Side-chain requirements of a minibinder against a Paenibacillus YecA family protein

The target, a Paenibacillus YecA family protein or one domain of it: MQKLGRNEPCYCGSGIKYKRCCLNKNATNLAAPAPAAVIPTTPSAAPSIPQLIQEELSWENEVYQQTALNFYNQTQDLYPVVEVDQTIRLWNDYSTAEMPVIKKEGVFPAALEQCICSMNGHEITKAQLADKYDVSVATITQRANQIMSFAVPEQA

The starting 82-residue minibinder: NPPPPDSAAGIEAAENQMMEDLFAAMNLYKRIAEEGEPERGEREYRREVERIARRFPRFSRKTARLAPRILRFARRQLAAAQ

Modelled complex:
């Protein structure tokens, strides 16, 4: 199954990938014969963010999946759903490629919240994030810049 | 006192600030483009990139390489929102 291109209508008419779900749903849930009355009769929309994290995306390590869940729980009511979705997909790509060592639980959720704000023009101070996640401003700055540099790679 | 500019810490701090300034410039572009003036937004973005390159001369080549990629990223974000 192929990931969504820019406007590629590869998924249930929402403009998202056509395979209905990522690898795990393909293997376990995509065509599951749930009772017909329980299966939604409408075309499925894009996955919810918890569904994206738990069923659509593949994770190199369970700790990266948990990081995404923690980030979602801390941000779902603060930022538009499309921005949270895009940031979780970025974290999935980054963690798969870079396989960072997570020395402290709050580091990457804090860095990801900084990323969502920097990429979408939301105001937050690094002091607020440092307090919220119990991490240093220096750590947040460094990790957020590493992730954002990955999102806009230097090669054309 | 800030770390010496030629130290590892001083170089890292400058690179971090350059990155932050580039994304601030990107968000200026996005706001202007969302107002219906994408050509003016690109001119303002270009001016900000030049300012950032002058502010952080050690990173002027990196700034020049990243600037068009950040602009492409911003255009993709705007297209996805439509």
């Amino acid at each position: 199954m192929q990931k969504l291109g820019r406007n590629e209508p590869c998924y249930c008419g929402s403009g998202i990938k056509y395979k209905r779900c990522c690898l795990n749903k393909n293997a376990t849930n995509l065509a599951a014969p749930a009772p017909a009355a329980v299966i939604p009769t409408t075309p499925s929309a894009a996955p919810s963010i918890p569904q994206l994290i738990q069923e659509e995306l593949s994770w190199e390590n369970e700790v990266y999946q948990q990081t995404a869940l923690n980030f979602y729980n801390q941000t779902q009511d603060l930022y538009p759903v499309v921005e949270v979705d895009q940031t979780i997909r970025l974290w999935n790509d980054y963690s798969t490629a870079e396989m960072p060592v997570i020395k402290k639980e709050g580091v990457f959720p804090a860095a990801l919240e900084q990323c969502i704000c920097s990429m979408n023009g939301h105001e937050i101070t690094k002091a607020q994030l440092a307090d919220k996640y119990d991490v240093s401003v220096a750590t947040i700055t460094q990790r957020a810049n590493q992730i954002m540099s990955f999102a806009v790679p230097e090669q054309a | 006192n800030p770390p010496p500019p030629d130290s590892a810490a001083g170089i890292e701090a400058a690179e971090n600030q350059m990155m932050e300034d580039l994304f601030a410039a990107m968000n200026l572009y996005k706001r202007i483009a969302e107002e219906g003036e994408p050509e003016r937004g690109e001119r303002e973005y270009r001016r900000e990139v030049e300012r950032i390159a002058r502010r952080f001369p050690r990173f002027s080549r990196k700034t020049a390489r990243l600037a068009p990629r950040i602009l492409r990223f911003a255009r993709r974000q705007l297209a996805a929102a439509q």

The site comprises the target's helical residues Ser118 to Asn120, neighbouring Gly121 and Lys126, a helix face from Thr141 to Ser149, and a loop bearing Val152, Pro153 and Glu154. The binder meets it with its first and third helices. Below, residues numbered above 82 belong to the target and all others to the binder. All structures and outcomes here are predicted, not measured. Each mutant is made from, and compared with, the best design so far.

1. Glu12Asp + Asn27Leu + Arg69Trp replaces three hydrogen-bonding residues: Glu12 bonds to the target's Gln142, Asn27 to the backbone of Ser118 and Gly121, and Arg69 to that of Pro153 and Glu154. By the model, this mutant is far less likely to bind. No reliable complex emerges, perhaps because polar anchors on both helices change together.

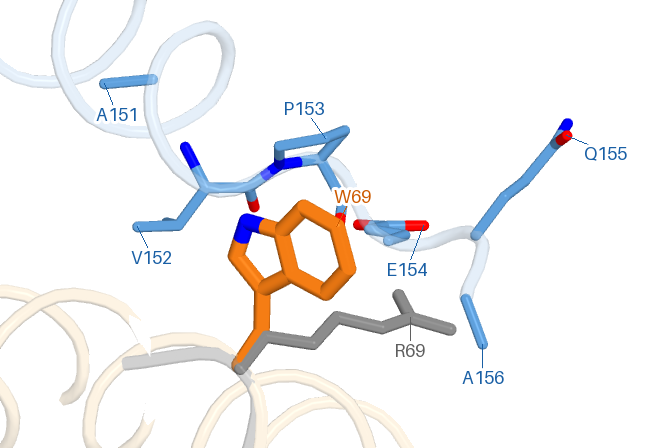
Arg69Trp overlaid on the earlier pose near target Pro153 and Glu154, with the old side chain gray, the new one orange and target residues blue. The close-ups each come from a single predicted structure, whose polar contacts are dashed; the discussion ignores those that don't recur across predictions.

2. Asn27Val + Lys30Thr + Lys62Glu alters Asn27 again, along with Lys30, which bonds to the backbone of Met119, and Lys62, which has no lasting contact. Predicted binding becomes less likely. Val27 rests against Gly121 and Thr30 loses touch with the target. The missing backbone bonds probably outweigh a new one from Arg31 to Gly121.

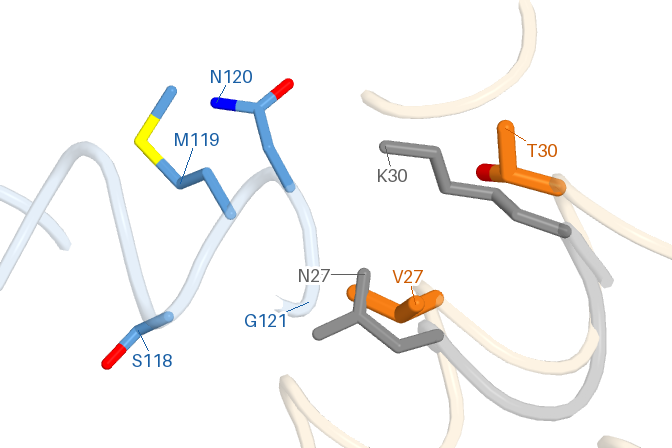
Asn27Val + Lys30Thr beside target Ser118 to Gly121.

3. Glu12Arg + Asn27His + Ile70Leu reverses the charge facing Gln142, puts a ring beside Gly121 and reshapes a third-helix contact with Val152. The model finds binding far less likely. It cannot place the binder with confidence, and no single mutation can be blamed.

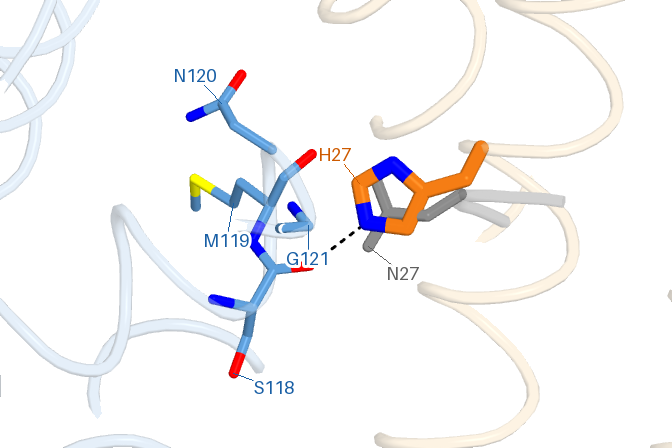
Asn27His beside target Ser118 to Gly121.

4. Lys30Arg + Leu66Arg + Ala79Val changes the lysine bonded to Met119, a leucine that grazes Val152 and an alanine outside the interface. The predicted chance of binding is about the same, and the mutations are not kept. Arg30 bonds to the backbone of both Met119 and Asn120, and Arg66 forms a salt bridge with Glu154, while Met19 leaves Asn145. Extra polar contacts bring no evident net gain.

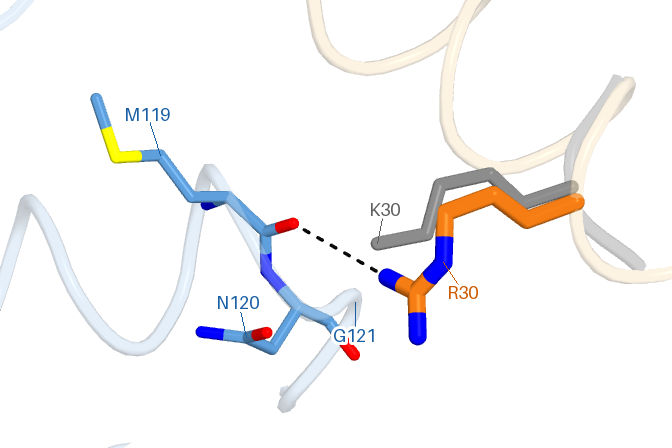
Lys30Arg with target Met119, Asn120 and Gly121.

5. Arg69Lys keeps the positive charge on the residue that bonds to the backbone of Pro153 and Glu154. This mutant is modelled as less likely to bind. Lys69 lies against Val152 and forms a salt bridge with Glu154, but the backbone bonds disappear, as does Met19's contact with Asn145. Arginine's branched, hydrogen-donating tip seems to offer more than charge alone.

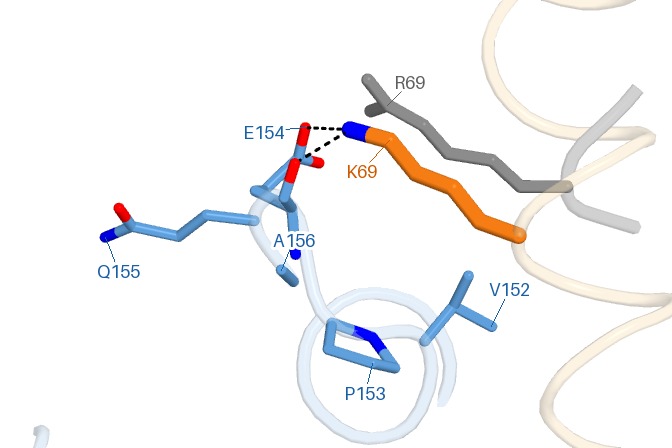
Arg69Lys against the target loop around Val152, Pro153 and Glu154.

6. Met26Ser + Glu35Ala + Ala64Gly trims a first-helix methionine lying against Met119 and two residues without steady target contacts. Binding is more likely by the model, and all three mutations are carried forward. None of the new residues holds a contact. Asn27 now touches Asn120, while Glu12 loses its bond to Gln142 and Met19 leaves Asn145. These shifts do not readily explain the gain.

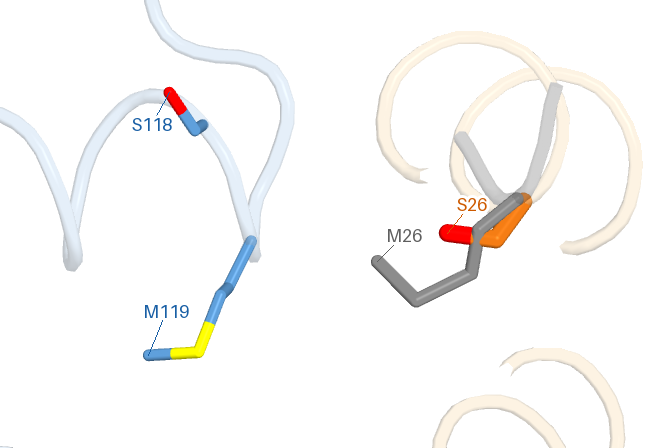
Met26Ser near target Ser118 and Met119.

7. Asn16Leu + Asn27Leu + Ile70Gln removes the amides bonded to Asn145 and the Ser118 backbone, and introduces one where isoleucine meets Val152. The result is far less likely to bind, by the model. No dependable pose is found. Leucine cannot supply those hydrogen bonds, and glutamine is plausibly a poor partner for a valine.

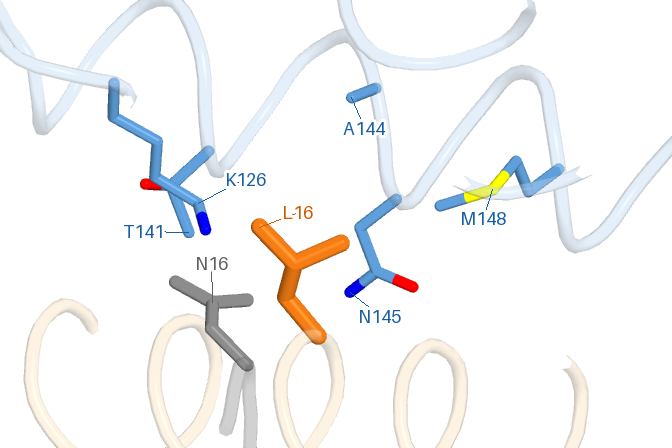
Asn16Leu among target Lys126, Thr141 and Asn145.

8. Gln77Ser shortens a third-helix residue that hydrogen-bonds to Asn120. The model rates binding as less likely. Ser77 only brushes the target's Gln86 and Asn120, which suggests that this position needs reach as well as polarity.

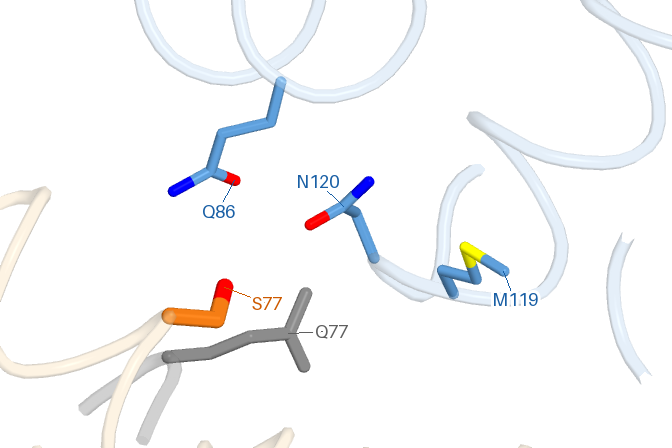
Gln77Ser with target Gln86, Met119 and Asn120.

9. Lys30Tyr puts an aromatic ring in place of the amine bonded to the Met119 backbone. This alone makes predicted binding far less likely, leaving no confidently docked structure. Since arginine is tolerated in mutant 4, the position appears to suit a long, flexible, positively charged donor.

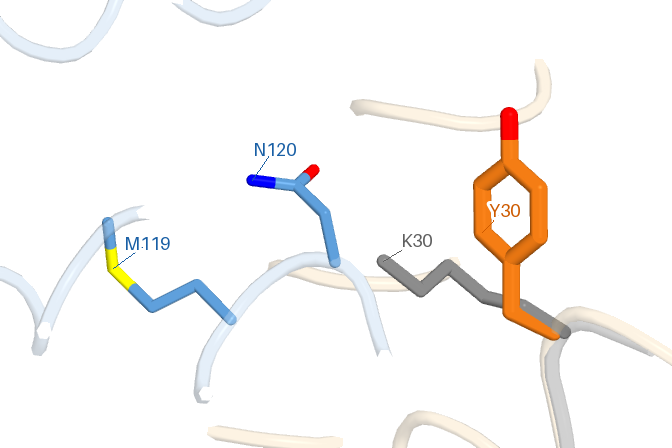
Lys30Tyr overlaid on the earlier pose beside target Met119 and Asn120.

10. Glu12Met replaces a first-helix glutamate that by now only skims Gln142. The model judges the mutant more likely to bind, and it becomes the best design so far. Met12 lies across Thr141 and Gln142, and Met19 gains contact with Met148. A flexible nonpolar chain probably covers this helix surface better than a carboxylate without a firm partner.

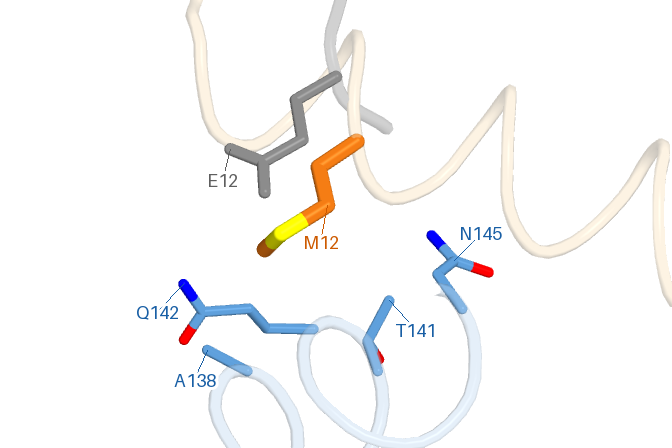
Glu12Met with target Thr141, Gln142 and Asn145.

11. Asn16Asp + Arg65Gln + Arg69Phe affects Asn16, now bonded to Lys126 and Asn145, the salt bridge from Arg65 to Glu154, and Arg69's bond to the Pro153 backbone. Binding becomes far less likely in the model, and the binder's placement is uncertain. Losing Arg69 may contribute, as mutant 5 suggests, though its share cannot be separated.

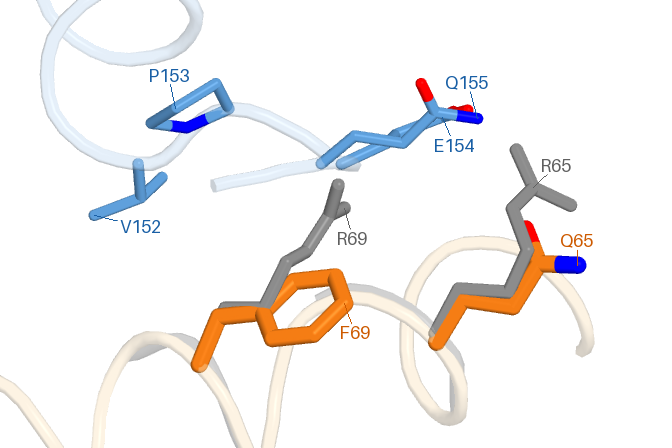
Arg65Gln + Arg69Phe overlaid on the earlier pose near target Val152 to Gln155.

12. Met12Phe + Arg69Tyr + Ile70Met changes the residues touching Thr141 and Gln142, Pro153 and Glu154, and Val152, respectively. By the model, it is far less likely to bind. With no trustworthy complex to inspect, one possible reason is that rigid rings cannot follow the surface as the flexible chains do.

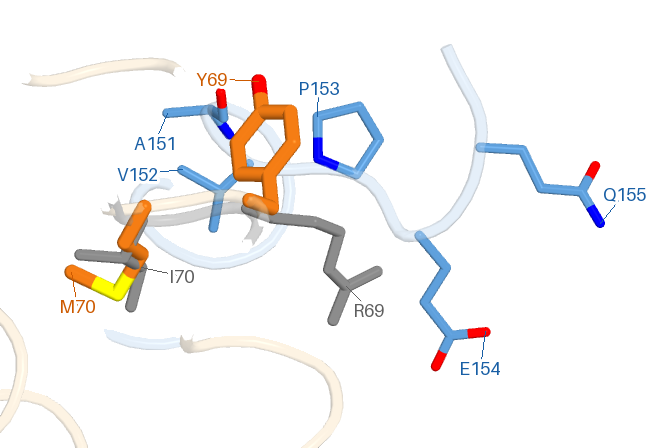
Arg69Tyr + Ile70Met overlaid on the earlier pose near target Ala151 to Gln155.

13. Glu20Gln neutralises a first-helix residue that forms a salt bridge with Lys126 and a hydrogen bond to Gln114. The modelled likelihood of binding falls sharply. Gln20 bonds to Ser118 instead, and Met12 slips off Gln142. The amide's new partnership may unsettle the helix, so the lost charge need not be the whole cause.

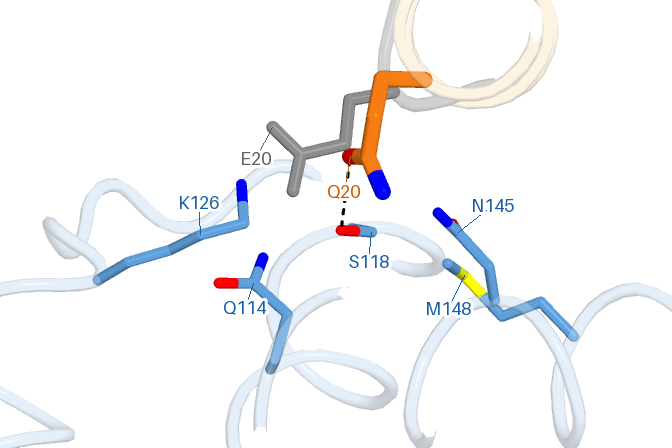
Glu20Gln among target Gln114, Ser118 and Lys126.

14. Asn16Tyr + Met19Lys + Phe23His alters successive turns of the first helix: Asn16 bonds to Lys126 and Asn145, Met19 touches Met148, and Phe23 sits among Met119, Met148 and Val152. This mutant is predicted to be far less likely to bind. It has no well-defined pose, plausibly because charged and polar groups now face a hydrophobic patch.

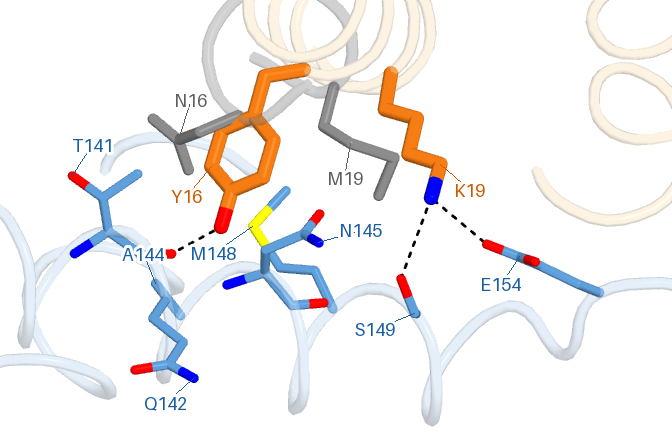
Asn16Tyr + Met19Lys beside target Thr141, Asn145 and Met148.

15. Glu15Lys + Phe23Leu + Phe73Met reverses a charge at the edge of Asn145 and replaces both phenylalanines that contact Met119 and Val152. The model makes binding far less likely and offers no convincing arrangement. Leucine and methionine are still hydrophobic, so ring size and shape may matter, although the charge reversal could also contribute.

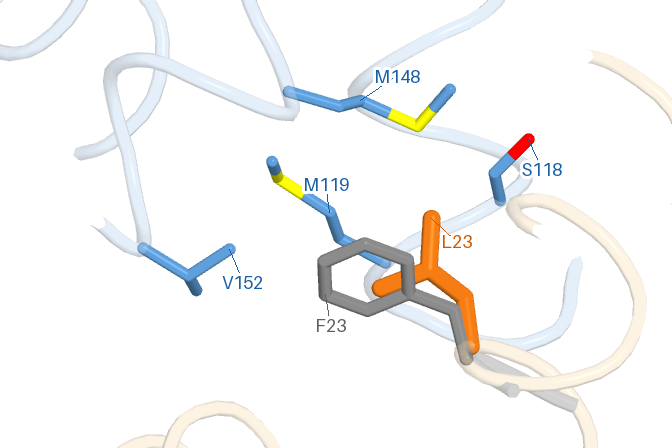
Phe23Leu overlaid on the earlier pose among target Met119, Met148 and Val152.

16. Glu15Asp + Glu20Val + Leu66Phe shortens the acid near Asn145, removes the one paired with Lys126 and Gln114, and enlarges the leucine grazing Val152. The mutant is more likely to bind, by the model, and is kept. Phe66 settles against Ser149 and Val152, while Asp15 and Val20 touch the target only lightly. Arg69 gains contact with Val152, Arg72 bonds to the Pro153 backbone, and Arg65 loses its salt bridge. Closer packing around the loop may explain the gain, though no mutation is isolated. The salt bridge to Lys126 appears dispensable here.

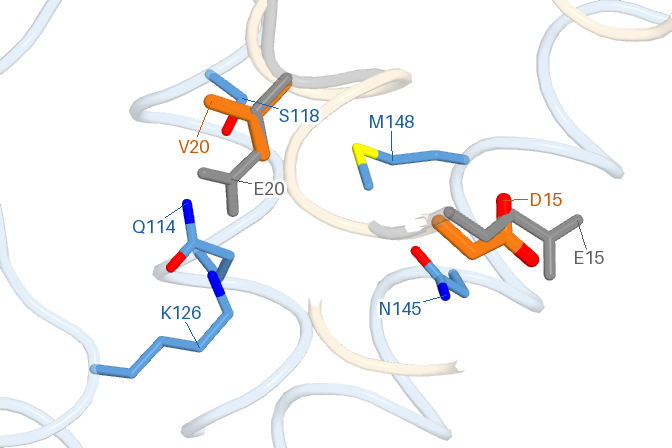
Glu15Asp + Glu20Val with target Gln114, Lys126, Asn145 and Met148.

Mutant 16 is the best design overall and is predicted to be far more likely to bind than the start. It carries Glu12Met + Glu15Asp + Glu20Val + Met26Ser + Glu35Ala + Ala64Gly + Leu66Phe.

Its sequence: NPPPPDSAAGIMAADNQMMVDLFAASNLYKRIAEAGEPERGEREYRREVERIARRFPRFSRKTGRFAPRILRFARRQLAAAQ

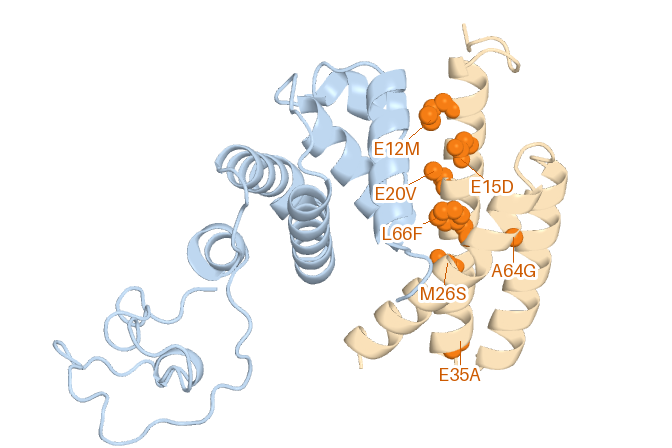
The final complex, with the target pale blue, the binder pale orange and side chains that differ from the start as orange spheres.

Against this target, the predictions favor a hydrophobic centre covering Met119, Met148 and Val152, built from the binder's aromatic Phe23 and Phe73 with Met19 and Ile70. They also favor extending that cover with methionine at position 12, against Thr141, and possibly with phenylalanine at 66, against Ser149 and Val152.

Around the centre, they favor hydrogen-bond donors of suitable length. Asn27 and Lys30 engage the target backbone at Ser118 and Met119, Asn16 meets Lys126 and Asn145, and Gln77 reaches Asn120. At the loop, Arg69 provides packing and Arg72 bonds to the backbone. Single mutations support the choices at positions 12, 30, 69 and 77, whereas the others rest on contacts and combined changes.

The substitutions to avoid are tyrosine at 30, glutamine at 20, lysine at 69 and serine at 77, and less certainly rings at 69, replacements for Asn16 or Asn27, and polar groups in the centre. Salt bridges are a poor guide: adding one brings no predicted gain, and the best design gives up those it starts with.